# Fitting a helical minibinder to a mixed polar and nonpolar surface

When charged and hydrophobic side chains lie side by side on a β-sheet, a binder has to cover the nonpolar surface without leaving buried charges unpaired. This was the problem posed by a site on the [ribosomal protein bS18]-alanine N-acetyltransferase of Desulfobulbus sp. Every structure and verdict here came from computational prediction, and no affinity was measured.

Target sequence: MIIREIRKQDLPAVAAIEERQTRDGWTRGMLASELAAAGCVRLLAEEAGEVSGYIFCRYVAGEAEVLRLCVAESYRRQGIGDRLMSAALQRLALRGSLTFFLEVRRSNIAARRLYDAHGFVDVGLRRHYYRGPREDGVIMRKR

Starting minibinder, 64 residues: MSIREFVKELIRQYFPKLSEKEVEELADKVIKEVAKEEGKPEKGLQYEYLFPVVREAYKEYLKQ

Predicted starting complex, target first:
Amino acid sequence: MIIREIRKQDLPAVAAIEERQTRDGWTRGMLASELAAAGCVRLLAEEAGEVSGYIFCRYVAGEAEVLRLCVAESYRRQGIGDRLMSAALQRLALRGSLTFFLEVRRSNIAARRLYDAHGFVDVGLRRHYYRGPREDGVIMRKR
Amino acid sequence: MSIREFVKELIRQYFPKLSEKEVEELADKVIKEVAKEEGKPEKGLQYEYLFPVVREAYKEYLKQ
Repeated sequence: MIIREIRKQDLPAVAAIEERQTRDGWTRGMLASELAAAGCVRLLAEEAGEVSGYIFCRYVAGEAEVLRLCVAESYRRQGIGDRLMSAALQRLALRGSLTFFLEVRRSNIAARRLYDAHGFVDVGLRRHYYRGPREDGVIMRKR
Repeated sequence: MSIREFVKELIRQYFPKLSEKEVEELADKVIKEVAKEEGKPEKGLQYEYLFPVVREAYKEYLKQ
């Protein structure tokens, strides 16, 4: 497994994975814009030349947010999400981030367990933050 | 960094083509919205609530 920065030419593969998500998938336009933005850490994982997952993060001053963590369905439960999270947090810390935040659907137990394992704790709730279906969002923080 | 400067910098990252006047105007809107929703003055706002409001404004912009 290789973890590397996302490049513009990775967009079709990342978009294909996003399109298969049943909820909260990013559009191609959103992906393209995030790839052009400043103040980001953007990593993907490869298995034998095939994209298996990716993570997008943004930072300002000593604060950072994990925007998206996705592992392709056929590659789940192989520790790829943990590896992507660890690599991103390390990169953000090297760039001066002291505190990390994210939002996650209240019902997404698997993702919440992964975040908890990386030192994130629940710090707030945003009622009806998610749509399709409507659901509360949990805010998690890591120091 | 102040809450206002944090919001302005985040806006510049999402909206690099905005003028400084436009950045100020959007920052005012974001801060007022978060302050209203949290029932807190600007000085009492938490960073975890500022990120998503700016991000949601950006998502709406992309849909246009």

The binder's first helix lay against target Arg58 and Val60. Its third helix crossed the target's sheet around Glu65, Phe101 and Ile139 and reached a target helix at Met30 and Ser33. Each step mutated the best binder so far, called the template, and was judged against it. Mutations came in groups, so their individual roles can only be inferred. Residues belong to the binder unless assigned to the target.

## Step 1: Phe6 to Asp, Phe51 to Trp, Glu56 to Ile

Phe6 rested on target Val60 and Glu63, Phe51 covered target Glu63 through Glu65 and Phe101, and Glu56 hydrogen-bonded to target Tyr129. Mutating them was computed to be unfavorable. The variant could not be placed reliably, although an aspartate beside target Glu63 might have traded packing for repulsion.

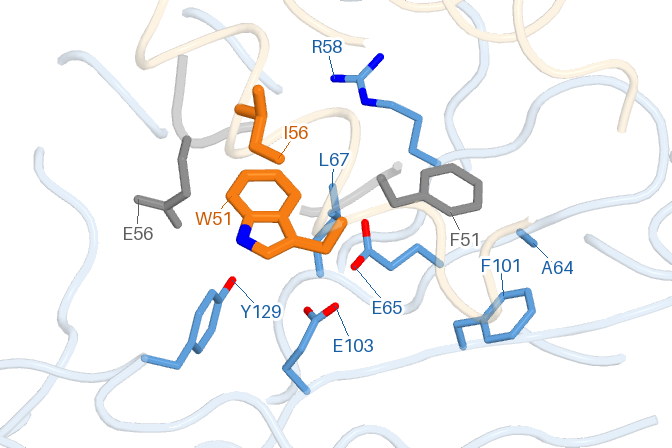
Phe51 to Trp and Glu56 to Ile (old side chains gray, new orange), overlaid on the template's pose near target Glu65, Phe101 and Tyr129 (blue). Dashes in these pictures mark polar contacts in a single prediction; some don't hold up in repeat predictions, and the text doesn't count them.

## Step 2: Tyr14 to Ala, Leu62 to Thr

Tyr14 leaned on and hydrogen-bonded to target Arg58, while Leu62 touched target Met30 and Ser33. The predicted effect was negative. No dependable binding mode emerged; the smaller side chains may have covered too little surface.

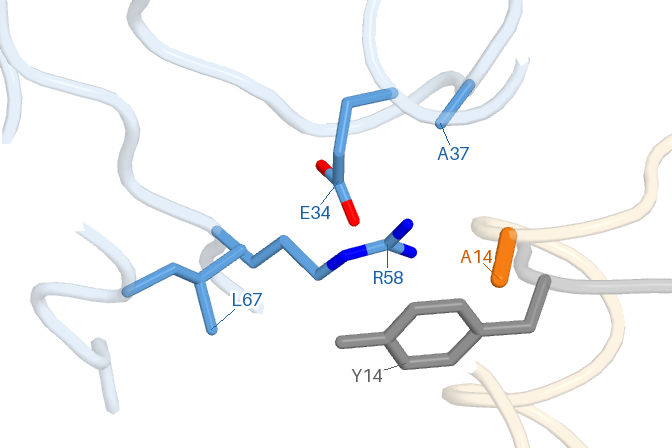
Tyr14 to Ala, with target Glu34, Arg58 and Leu67.

## Step 3: Glu37 to Thr, Glu56 to His

Glu37, in the second helix, formed a salt bridge with target Arg126, and Glu56 hydrogen-bonded to target Tyr129. Their replacement was predicted to destabilize the complex. The binder's position became uncertain, so lost attraction to the arginine was only a possible cause.

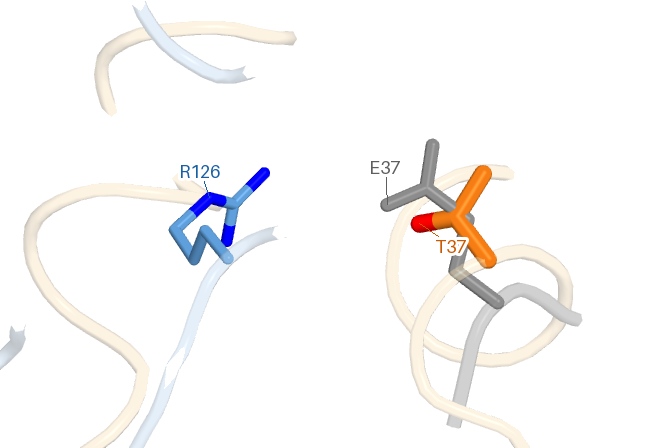
Glu37 to Thr, superimposed on the template's pose beside target Arg126.

## Step 4: Tyr49 to Asp, Phe51 to Trp, Tyr58 to Lys

Along the third helix, Tyr49 touched target Ile139, Phe51 lay on the sheet, and Tyr58 hydrogen-bonded to target Ser33. The combination was predicted to be neutral, and the template was kept.

Trp51 extended the old contacts to target Arg58, Tyr59 and Val60 and hydrogen-bonded to target Glu65. However, Asp49 and Lys58 only grazed the target, and the Glu37 salt bridge disappeared. Gains and losses may have cancelled.

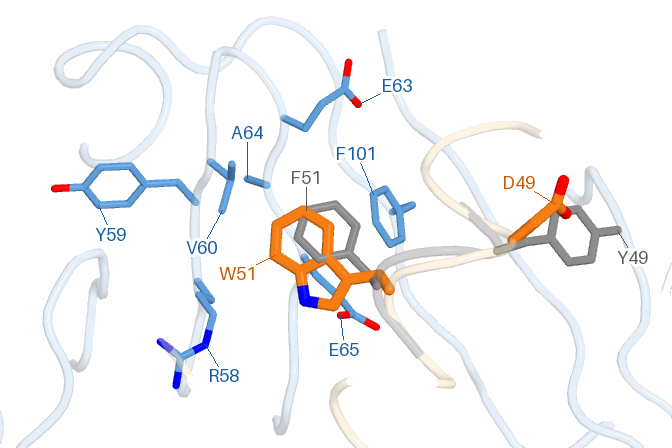
Phe51 to Trp and Tyr49 to Asp, with target Val60, Glu65 and Phe101.

## Step 5: Gln13 to Glu, Tyr47 to Phe, Glu56 to Ala

Gln13 hydrogen-bonded to the target's Arg58 and Tyr59 backbone, Tyr47 touched target Glu63 and Phe101, and Glu56 bonded to target Tyr129. These mutations were predicted to be deleterious. Each removed hydrogen-bond donors or acceptors, but without a trustworthy pose the cause remained open.

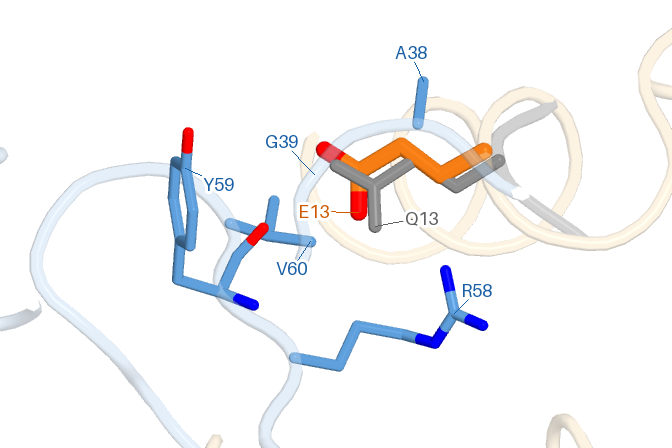
Gln13 to Glu, overlaid on the template's pose near target Ala38, Arg58 and Tyr59.

## Step 6: Gln13 to Tyr, Glu48 to Tyr

Tyrosines replaced Gln13, beside target Arg58 and Tyr59, and Glu48, on target Phe101 and Ile139. The pair was computed to be unfavorable, leaving the starting design as the template. The new contacts could not be established, though a ring may have been too bulky at position 13.

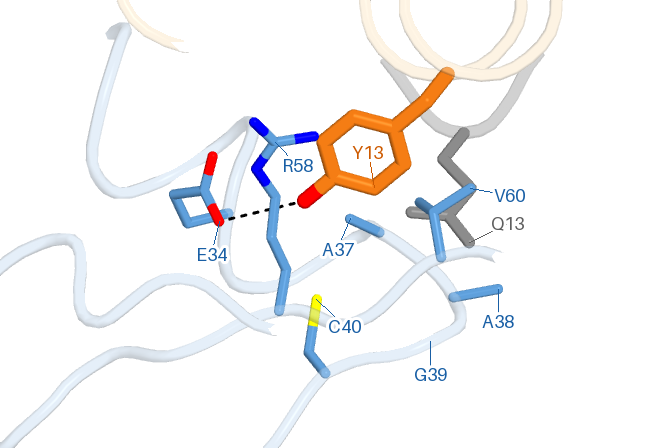
Gln13 to Tyr, with target Ala38, Gly39, Arg58 and Val60.

## Step 7: Gln13 to Asn, Lys59 to Tyr

Gln13 bonded to the target's Arg58 and Tyr59 backbone, while binder Lys59 lay against target Met30. Mutating both was predicted to stabilize the complex greatly, and this variant became the template.

Asn13, one methylene shorter, hydrogen-bonded to the backbone of target Ala38, engaged target Arg58 through both side chain and backbone, and touched target Val60. Tyr14 moved its hydrogen bond from target Arg58 to Glu65, and binder Tyr59 rested on target Met30. A better-fitting amide and an aromatic ring against methionine could both have contributed.

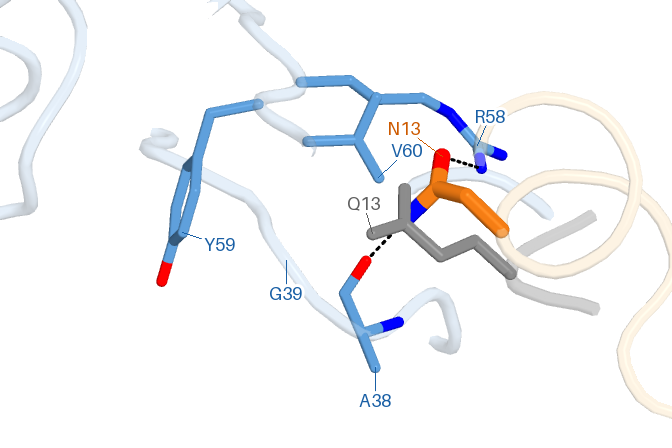
Gln13 to Asn, with target Ala38, Arg58 and Val60.

## Step 8: Glu48 to Val, Phe51 to Trp

In the new template, Glu48 touched target Phe101, Val123 and Ile139, and Phe51 touched target Glu63, Glu65 and Phe101. The predicted effect was positive, and both mutations were carried forward.

Val48 offered a nonpolar side chain to target Phe101 and Ile139. Trp51 again spread across the sheet and bonded to target Glu65, while Tyr14 lost that partner. Indole combines a broad face with an NH donor, which probably suited this mixed surface; accompanying mutations may have masked that advantage in steps 1 and 4.

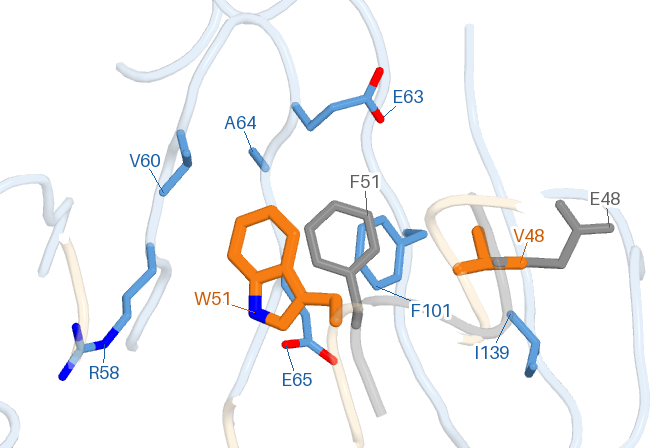
Phe51 to Trp and Glu48 to Val, with target Glu65, Phe101 and Ile139.

## Step 9: Glu9 to Leu, Gly44 to Ser, Val48 to Tyr

Glu9 only brushed target Val60, loop residue Gly44 had no lasting target contact, and Val48 sat on target Phe101 and Ile139. The set was predicted to be beneficial and entered the template.

Tyr48 kept those partners and also reached target Val123 and Arg141. Leu9 remained peripheral and Ser44 found no steady partner, making the larger ring the likeliest contributor. If so, the trouble in step 6 lay at position 13.

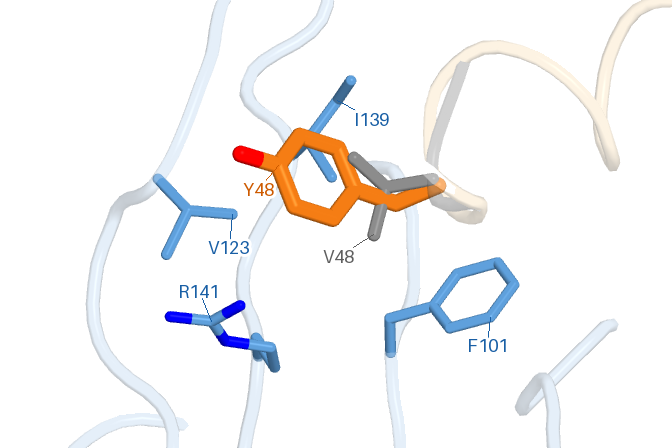
Val48 to Tyr, with target Phe101, Val123, Ile139 and Arg141.

## Step 10: Tyr47 to Arg, Trp51 to Arg, Leu62 to Glu

Tyr47 touched target Glu63, Trp51 spanned the sheet around target Glu65, and Leu62 covered target Met30 and Ser33. Introducing these charges was computed to be strongly unfavorable.

Both arginines formed salt bridges with target Glu63, and Arg51 also paired with target Glu65. Yet most of the indole's packing vanished, and Glu62 bonded to target Ser33 without covering Met30. The ion pairs probably could not repay the lost packing and the cost of desolvation.

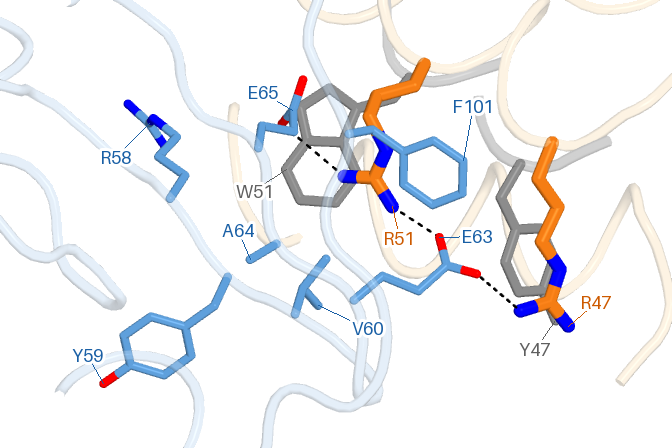
Trp51 to Arg and Tyr47 to Arg, with target Glu63, Glu65 and Phe101.

## Step 11: Asn13 to Gln, Tyr49 to Lys

Asn13 linked target Ala38 and Arg58. Tyr49 now hydrogen-bonded to the target's Leu125 backbone and lay against its Arg126 and Ile139. The mutations were predicted to destabilize the complex.

Gln13 bonded to the target backbone at Tyr59 instead of Ala38, and Lys49 retained only target Ile139. Either the longer amide or a positive charge near target Arg126 could have been responsible.

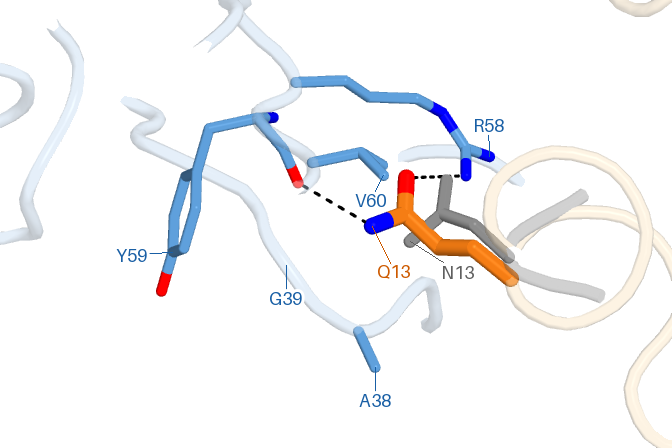
Asn13 to Gln, with target Ala38, Arg58 and Tyr59.

## Step 12: Asn13 to His, Tyr48 to Glu, Tyr49 to Ile

Asn13 bonded to target Ala38 and Arg58, Tyr48 covered the patch between target Phe101 and Arg141, and Tyr49 bonded to target Leu125. Here the predicted effect was negative.

His13 and Ile49 bonded to target Arg58 and Arg126, respectively, but the bonds to the target backbone were gone. A salt bridge between Glu48 and target Arg141 apparently did not compensate.

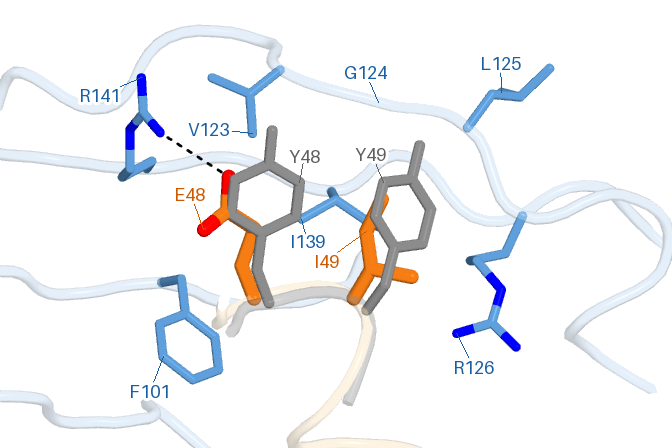
Tyr48 to Glu and Tyr49 to Ile, with target Leu125, Arg126, Ile139 and Arg141.

## Step 13: Tyr48 to Glu, Tyr59 to Met

Tyr48 lay on target Phe101, Val123, Ile139 and Arg141. Binder Tyr59 touched target Met30 and, in this template, hydrogen-bonded to target Glu34. Replacing both rings was predicted to be highly deleterious.

Glu48 again paired with target Arg141, but Met59 scarcely reached target Met30 and made no hydrogen bond. Asn13 also lost its bond to target Ala38. The larger penalty than in step 12 suggested that the ring at position 59 mattered.

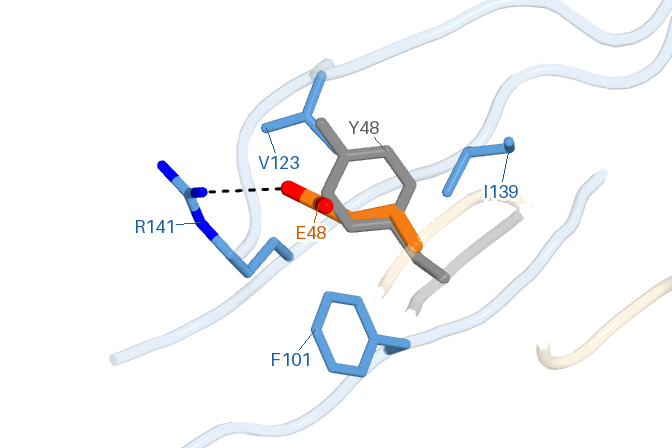
Tyr48 to Glu, with target Phe101, Val123, Ile139 and Arg141.

## Step 14: Tyr14 to Asn, Tyr47 to Phe, Tyr49 to Trp

Tyr14 touched target Arg58, Tyr47 target Glu63, and Tyr49 target Leu125, Arg126 and Ile139. The predicted effect was strongly negative. The modelled arrangement was too uncertain to explain why, although, as in step 2, the ring beside target Arg58 had been removed.

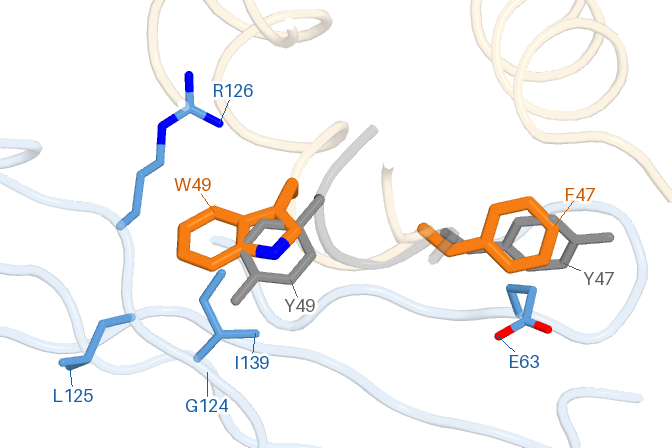
Tyr49 to Trp and Tyr47 to Phe, with target Glu63, Leu125 and Arg126.

## Step 15: Leu9 to Ile, Leu10 to Tyr, Tyr14 to Met

On the first helix, Leu9 skimmed target Val60 and Ala61, Leu10 sat on target Val60, and Tyr14 lay on target Arg58. These mutations were predicted to destabilize the complex severely. No reliable pose resulted, leaving crowding at position 10 and loss of the ring at 14 as conjectures.

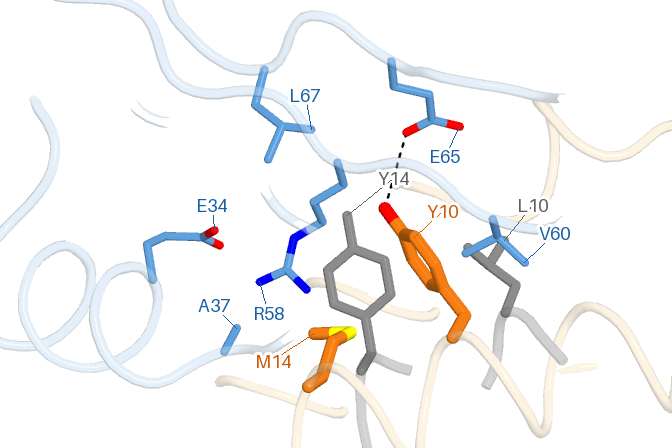
Tyr14 to Met and Leu10 to Tyr, with target Arg58, Val60 and Glu65.

## Step 16: Tyr49 to Asp, Glu56 to Asn

Tyr49 contacted target Leu125, Arg126 and Ile139, and Glu56 hydrogen-bonded to target Tyr129. The change was predicted to be neutral and was not adopted.

Asn56 hardly met target Tyr129, but both Asp49 and Glu38 formed salt bridges with target Arg126. Complementary charge seemed able to stand in for the lost contacts here.

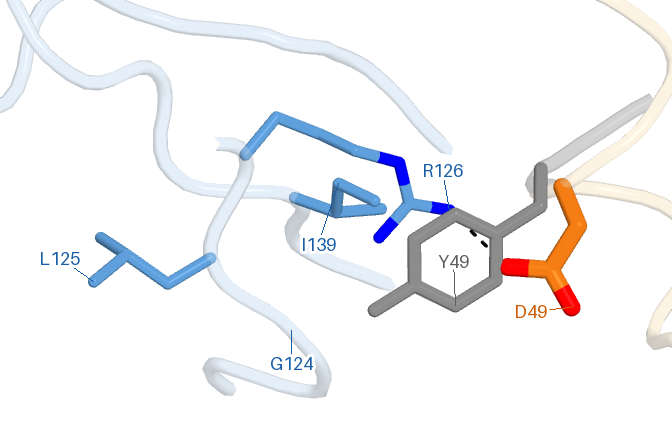
Tyr49 to Asp, with target Leu125, Arg126 and Ile139.

## Step 17: Phe6 to Ile, Tyr48 to Leu

Phe6 rested on target Glu63, and Tyr48 on target Phe101, Val123, Ile139 and Arg141. The aliphatic replacements were computed to be very unfavorable.

Ile6 made only glancing contact, Leu48 kept only target Val123, and Trp51 lost its hydrogen bond to target Glu65. Hydrophobicity alone appeared insufficient without the reach and shape of the rings.

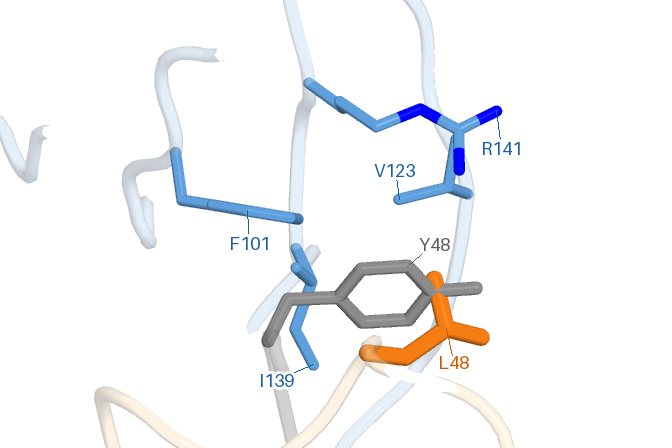
Tyr48 to Leu, with target Phe101, Val123, Ile139 and Arg141.

## The resulting design

The best design was the template from step 9, carrying Leu9, Asn13, Ser44, Tyr48, Trp51 and Tyr59. Its interface was modelled with confidence and computed to be far more favorable than the starting one.

Final sequence: MSIREFVKLLIRNYFPKLSEKEVEELADKVIKEVAKEEGKPEKSLQYYYLWPVVREAYYEYLKQ

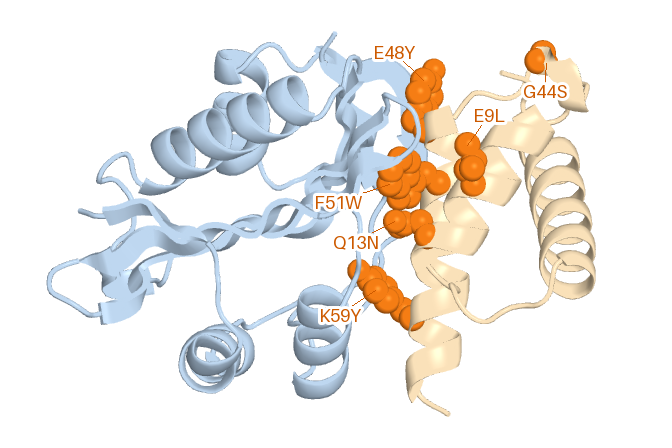
The final complex, with the target pale blue, the binder pale orange and side chains that differ from the start as orange spheres.

## What this target wants from a binder

The predictions favored broad aromatic side chains with polar edges along the third helix: tryptophan at 51, covering the sheet and bonding to target Glu65; tyrosine at 48, over target Phe101, Val123, Ile139 and Arg141; and tyrosine at 59, against target Met30 and Glu34. On the first helix they favored a short amide at 13, between target Ala38 and Arg58, and retention of Phe6, Leu10 and Tyr14. Tyr58 and Leu62 covered the target's helix near Ser33. Arg55 paired with target Glu65 and Glu103, though it was never varied.

Combinations that shrank the rings at 6, 14 or 48, enlarged residue 13, or exchanged the aromatics at 48 or 51 for charges were disfavored, even when new salt bridges formed. Position 49 appeared more tolerant, accepting tyrosine or aspartate beside target Arg126. Because no mutation was tried alone, each of these preferences remains an inference.